Interviewer: The target is a STAS/SEC14 domain-containing protein from Chloroflexota.

Target sequence: MKPITLTDNEYIVVEYLPDRKCIRHEIRKPIGGQVLRDALNSGTEALKKYGACKWISDDRKNGELSAEDREWGFNDWNRRTIEAGWKYWALVVPEAIIAAGSMIPTINMLYELGLRVMVFSTAEEAFAWLEKMQA

Starting minibinder sequence: PRKVVLIARQVVKDAPELEPEIARRMEKLVAQIEALANQIDNGGGLSKAQKKKLKNRGSIKLFGMLKLAYEAGHEKAGRQTRKTMMDFYKAN

Backbone model:
């Protein structure tokens, strides 16, 4: 089945993948503010509409998020999407980001909310991991 | 670094019901973490950059353990591994 495009602009593409029951996004260049929020919200609406629980984020081409965007992401977007049924989040980031361990505190906080988060340096590994996770 | 190794070992010991292949892969990761910790402890002449590289390799191995805990659906192993990762992050 074909992917369903939810957002597609110069900064980001967001899709629902029917064959995987998964939300996918890919950042094309550094993104923030309302452009980021609109894109992520389109994914949340699709996760709810299609009863999905899996999301893969390809963030390898992103820049550093502002404090405001990080706060919105954790306090608003993450919580709303978890309430909508989100259970598994695979993030694709550069290996140096994984090795630095800077995502560990966020992974711990989200686990307490019921969201299992994992990091990968390739999209192939992220998809393989999501295939093993049960809804 | 030695506290992290002890906690990582305990994750495997406290999960005897893990599927044997997953348990074997976790034990391998714990052994690799221990080897890295020994290199840091025994490497009094290591530069800050060299120690950081060893700590970065340890971080990647801990993510490997968490991945395996999630694949197994093992809540206790997942919780203990996340605690180990947080202790590692705070120490570095």
């Amino acid at each position: 089945m074909k992917p369903i495009t939810l957002t597609d602009n110069e900064y980001i593409v967001v899709e629902y993948l029917p064959d995987r029951k998964c939300i996918r996004h890919e950042i094309r260049k550094p993104i923030g503010g309302q452009v980021l929020r609109d894109a992520l919200n389109s994914g949340t609406e699709a996760l709810k509409k299609y009863g999905a629980c899996k999301w893969i984020s390809d963030d390898r081409k992103n820049g550093e998020l502002s404090a405001e965007d990080r706060e919105w992401g954790f306090n608003d977007w993450n919580r709303r999407t978890i309430e909508a049924g989100w259970k598994y989040w695979a993030l694709v980031v550069p290996e140096a980001i994984i090795a630095a361990g800077s995502m560990i505190p966020t992974i711990n906080m989200l686990y307490e909310l019921g969201l299992r988060v994992m990091v990968f340096s390739t999209a192939e590994e992220a998809f393989a991991w999501l295939e093993k996770m049960q809804a | 670094p030695r506290k992290v190794v002890l906690i990582a070992r305990q994750v495997v010991k406290d999960a005897p019901e893990l599927e044997p292949e997953i348990a074997r892969r976790m034990e391998k990761l714990v052994a690799q973490i221990e080897a890295l910790a020994n290199q840091i402890d025994n490497g009094g002449g290591l530069s800050k950059a060299q120690k950081k590289k060893l700590k970065n390799r340890g971080s990647i191995k801990l993510f490997g353990m968490l991945k395996l805990a999630y694949e197994a659906g093992h809540e206790k192993a997942g919780r203990q591994t996340r605690k180990t990762m947080m202790d590692f992050y705070k120490a570095n």

Designer: The structures and binding effects here are all model predictions, so experiments could show something different.

Interviewer: The first variant is E75Y. In the binder's helix 4, E75 forms a hydrogen bond with target Y111 and a salt bridge with target R116. What does tyrosine do?

Designer: It is predicted to bind worse than the starting design. The ring rests against target Y111, but the hydrogen bond and salt bridge are gone, and packing probably cannot make up for them. Glutamate stays.

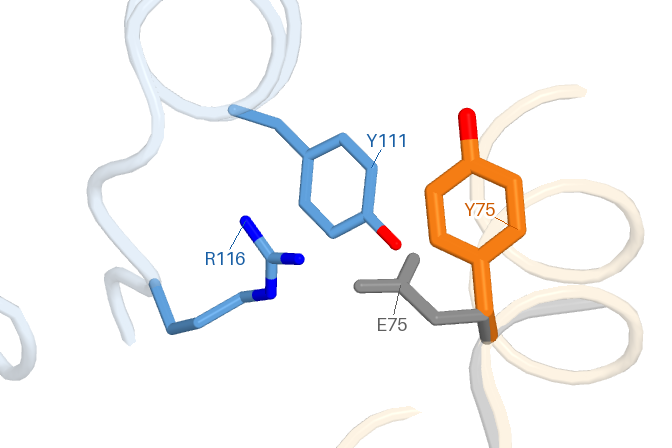
E75Y beside target Y111 and R116, with the old side chain gray, the new one orange and target residues blue. Throughout, dashed lines are the polar contacts of just the one model drawn; the text follows the consensus of the predictions, so the two can differ.

Interviewer: A turn along that helix, binder R79 only grazes target Y111. What about R79I?

Designer: Predicted binding is about the same. Isoleucine makes fuller contact with Y111, but with no evident benefit, so the substitution is not kept.

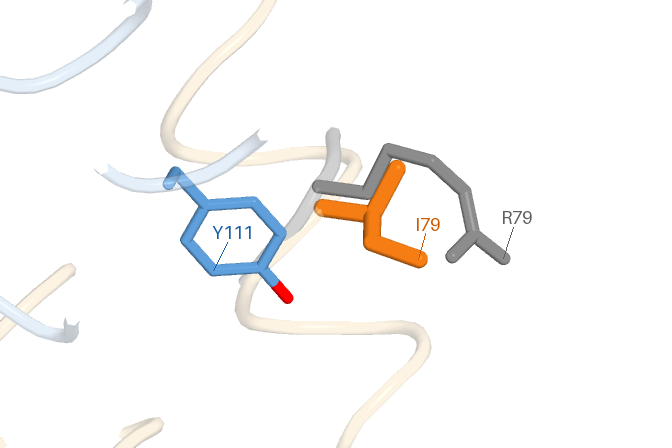
R79I shown with target Y111.

Interviewer: E75D shortens the binder side chain that reaches target Y111 and R116. How does it fare?

Designer: It is predicted to bind about as well, and E75 remains. Aspartate retains the salt bridge to R116 and has a backbone hydrogen bond with Y111. This suggests that negative charge matters more here than exact length.

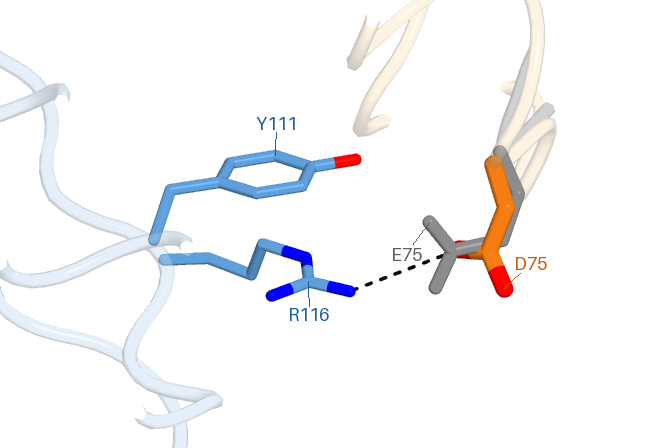
E75D shown with target Y111 and R116.

Interviewer: In helix 3, binder I60 lies against target E95 and A99. What happens with I60T?

Designer: Binding is predicted to hold steady. The smaller threonine only skims those residues, and binder Y89 loses contact with target G101, so these contacts seem to contribute little. The design keeps isoleucine.

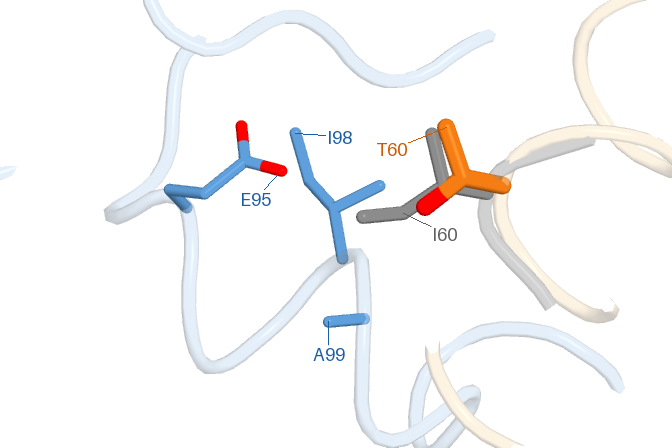
I60T near target E95, I98 and A99.

Interviewer: Binder E71, also in helix 3, touches target K132 and M133 and forms a salt bridge with that lysine. What follows from E71K?

Designer: The substitution is predicted to impair binding and is dropped. The new lysine still touches K132, but the M133 contact is lost and two positive charges now sit close together. Trading attraction for repulsion probably outweighs a hydrogen bond gained between binder S59 and the backbone of target I98.

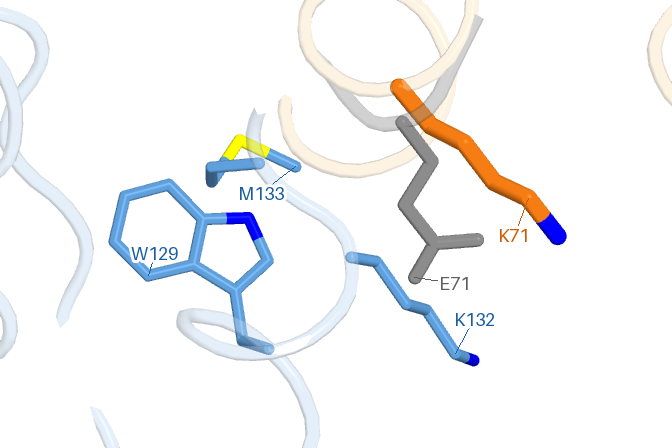
E71K beside target W129, K132 and M133.

Interviewer: Near the end of helix 4, binder Y89 meets target G101, I104 and P105. How does Y89W compare?

Designer: There is little difference in predicted binding. Tryptophan covers the same patch and also reaches target S102. Either aromatic ring appears to suit this surface, and tyrosine stays.

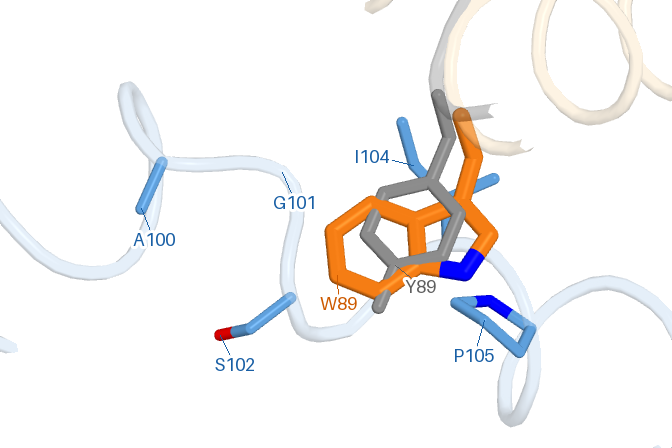
Y89W with target G101, S102, I104 and P105.

Interviewer: Binder N56, in helix 3, rests against target A99. What does N56Q do?

Designer: It leaves predicted binding essentially unchanged and is not adopted. Glutamate touches the same alanine, so lengthening the amide side chain apparently brings no new partner within reach.

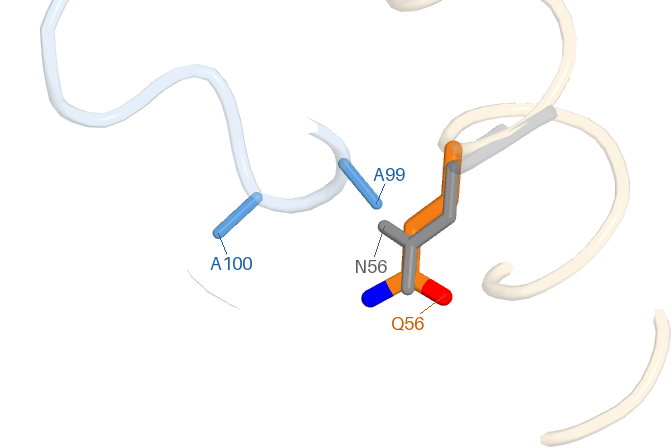
N56Q near target A99 and A100.

Interviewer: And M86I, where the binder's helix 4 methionine contacts target P105?

Designer: This variant is predicted to bind much like the starting design. Isoleucine meets target I104 and N108 instead, while binder Y89 loses its contact with I104. Packing seems to be redistributed without a net gain, so methionine remains.

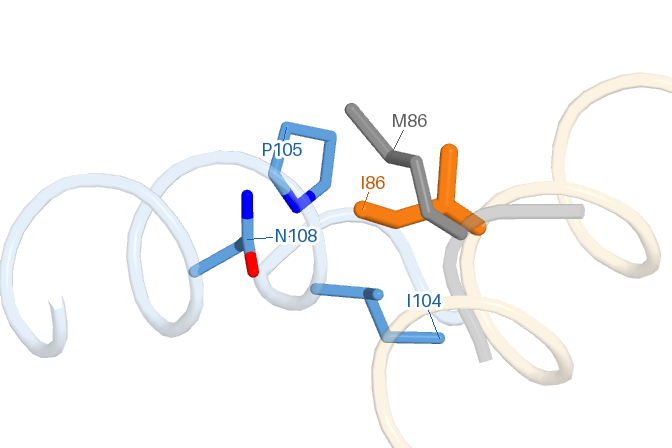
M86I among target I104, P105 and N108.

Interviewer: Binder S59 sits in helix 3, against target A99. What is the result of S59I?

Designer: It is predicted to improve binding. Isoleucine keeps the A99 contact and extends to G101 in the adjoining target loop. A larger, nonpolar side chain probably covers these small residues more fully than serine can. This becomes the best design so far, and I59 carries forward.

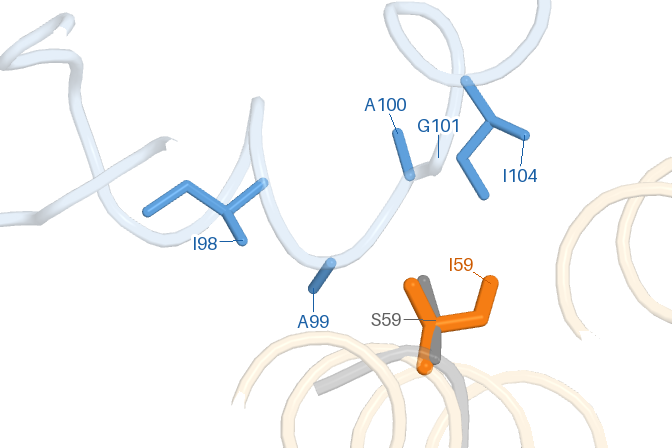
S59I beside target I98, A99, A100, G101 and I104.

Interviewer: The next variant combines F63I and Y70L in helix 3. Binder F63 contacts target I98, I104, I107 and V119, while binder Y70 contacts target Y111, R116, M118 and W129. How does the pair do?

Designer: Together they are predicted to bind about as well as the best design so far, and neither is kept. Binder I63 touches target M118 and V119, and binder L70 touches target R116 and W129. Other contacts shift too: binder E75 loses its hydrogen bond to target Y111, while binder R79 gains a backbone hydrogen bond with it. Such rearrangements may offset the loss of the rings, but the effects of the two substitutions cannot be separated.

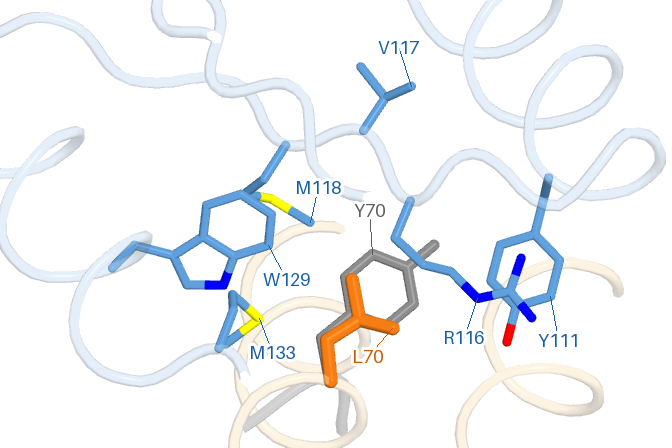
Y70L with target Y111, R116, M118 and W129.

Interviewer: Back at binder E75, with its hydrogen bond to target Y111 and salt bridge to target R116, what does E75W give?

Designer: A variant predicted to bind worse, so it is set aside. Tryptophan lies against R116 but makes neither polar interaction, although binder R79 gains contact with Y111. With aspartate tolerated and both aromatic residues disfavored, the likely requirement is a negative charge near R116.

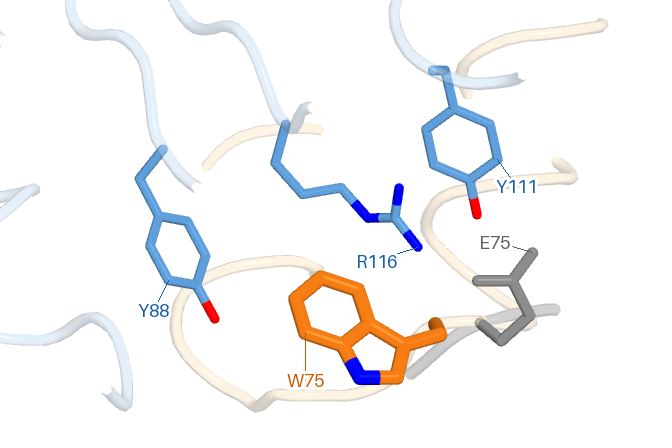
E75W near target Y88, Y111 and R116.

Interviewer: Binder K67, in helix 3, stretches across target M118, F120 and W129. What about K67I?

Designer: Predicted binding hardly moves. Isoleucine keeps M118 and F120 but no longer reaches W129. Lysine's hydrocarbon stem probably already supplies the nonpolar contact this patch needs, and lysine stays.

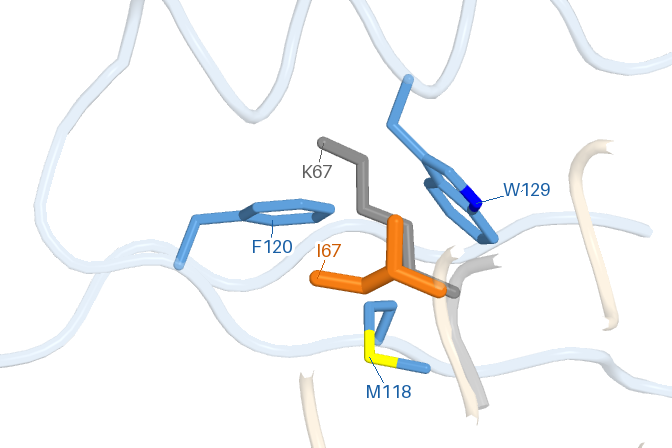
K67I beside target M118, F120 and W129.

Interviewer: Binder I59 now touches target A99 and G101. How does I59Y compare?

Designer: The two are predicted to bind similarly. Tyrosine shifts onto target A100, G101 and I104, with some contacts also changing in the binder's helix 4. The site seems to accept bulky side chains of different shapes. Isoleucine is retained.

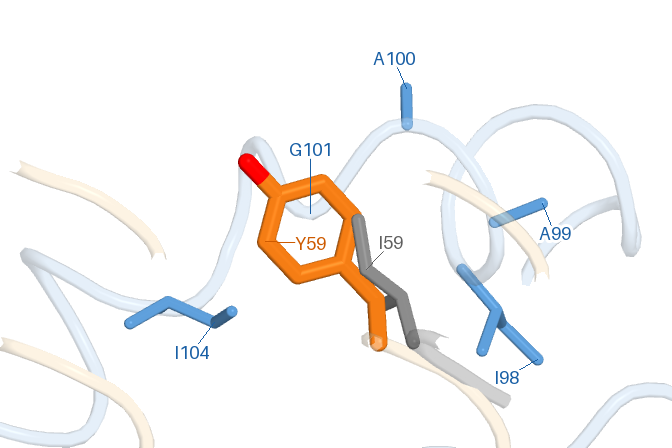
I59Y beside target I98, A99, A100, G101 and I104.

Interviewer: With I59 in place, binder E71 still touches target K132 and forms a salt bridge with it. What does E71K do in this setting?

Designer: Again it is predicted to impair binding. The lysine brings its positive charge close to K132, and binder K67 loses contact with target W129. The same outcome in both backgrounds supports unfavorable electrostatics as the cause, and glutamate stays.

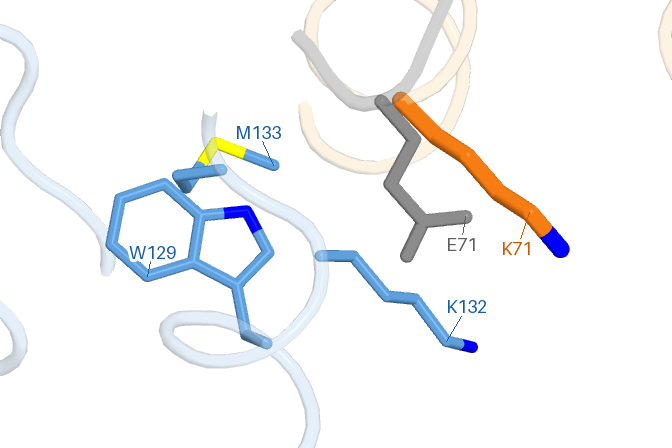
E71K shown with target W129, K132 and M133.

Interviewer: Binder G78, in helix 4, has no consistent contact with the target. What happens with G78E?

Designer: This variant is predicted to bind better and becomes the best design so far. The new glutamate lies against target Y111, hydrogen-bonds to it and forms a salt bridge with target R116, while binder E75 gives up both polar interactions. Position 78 may simply be a better place from which to present the acid, and replacing glycine may also steady the helix. Added packing could contribute as well, including binder I60 against target I98 and binder F63 against target M118.

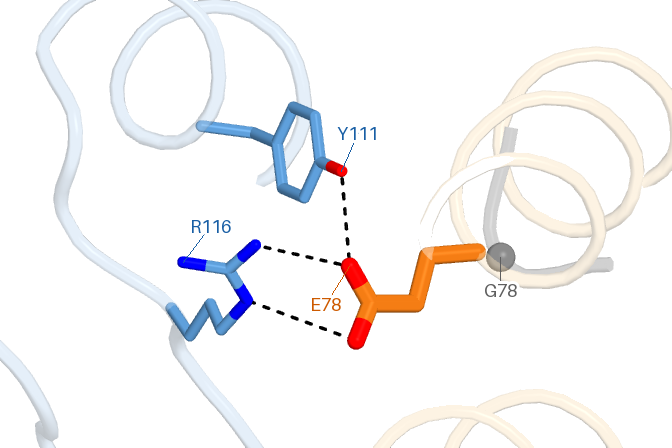
G78E beside target Y111 and R116.

Interviewer: On the design carrying I59 and E78, binder N56 still contacts target A99. What does N56E change?

Designer: Very little in predicted binding, so asparagine remains. Glutamate touches A99 just as asparagine and glutamine do, and it finds no charged partner. This position seems fairly indifferent among these polar side chains.

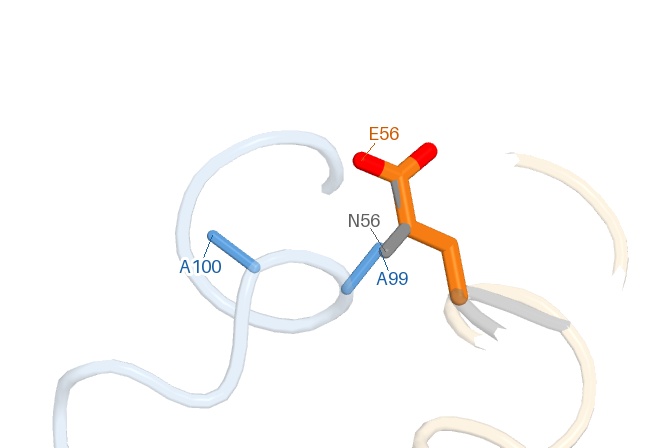
N56E near target A99 and A100.

Interviewer: Another variant pairs G58I with R82I. Binder G58, in helix 3, makes no lasting target contact. Binder R82, in helix 4, lies against target N108 and Y111, hydrogen-bonds to N108 and forms a salt bridge with target E112. What is the outcome?

Designer: The pair is predicted to improve binding, and both are kept. Binder I82 gives up the polar interactions and nestles against target I107, N108 and Y111, while binder I58 still has no regular target partner. Binder Y70, E78 and M86 also gain packing against target V117, R116 and N108, respectively. Isoleucine may fit the partly nonpolar patch better than arginine, and removing a glycine may stabilize helix 3, but neither substitution appears alone, so neither can take the credit.

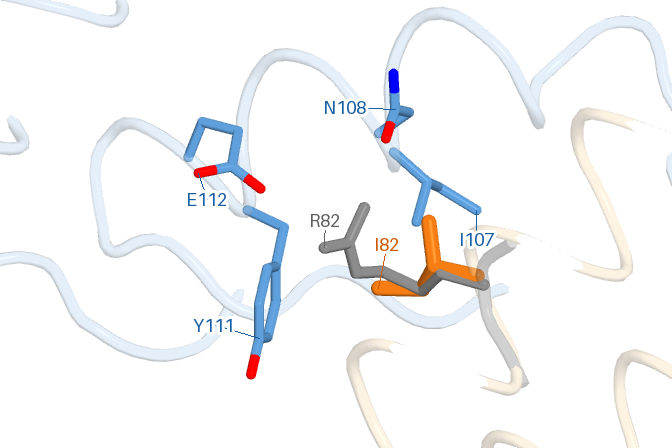
R82I among target I107, N108, Y111 and E112.

Interviewer: Which design is best overall?

Designer: The one carrying G58I, S59I, G78E and R82I. It is predicted to bind far better than the starting design, and its interface is modelled with confidence.

Its sequence is: PRKVVLIARQVVKDAPELEPEIARRMEKLVAQIEALANQIDNGGGLSKAQKKKLKNRIIIKLFGMLKLAYEAGHEKAERQTIKTMMDFYKAN

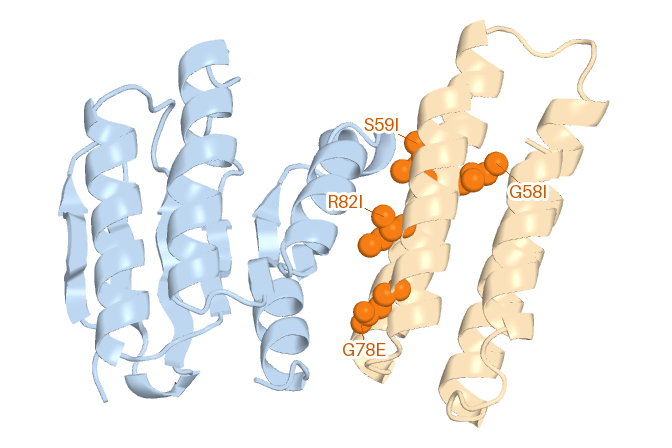
The whole final complex, with the target pale blue, the binder pale orange and side chains that differ from the start as orange spheres.

Interviewer: What does this target want from a binder?

Designer: The predictions favor broad nonpolar coverage from helices 3 and 4, along with well-placed acids. Binder position 59 suits a bulky residue, isoleucine or tyrosine, beside target G101. Binder F63, L66, K67 and Y70 cover the target strand around M118 and its neighbors, though isoleucine at 63 and leucine at 70 are tolerated together. Binder I82, M85, M86 and an aromatic residue at 89 line the target helix from I104 to Y111, with I82 supported only in company with I58. The substitutions at binder positions 56, 60 and 79 make little predicted difference.

For charge, the predictions favor glutamate at binder position 71, facing target K132, and an acid facing target Y111 and R116, preferably supplied from binder position 78. They argue against placing a lysine beside target K132, or replacing the acid that pairs with target R116 with an aromatic ring.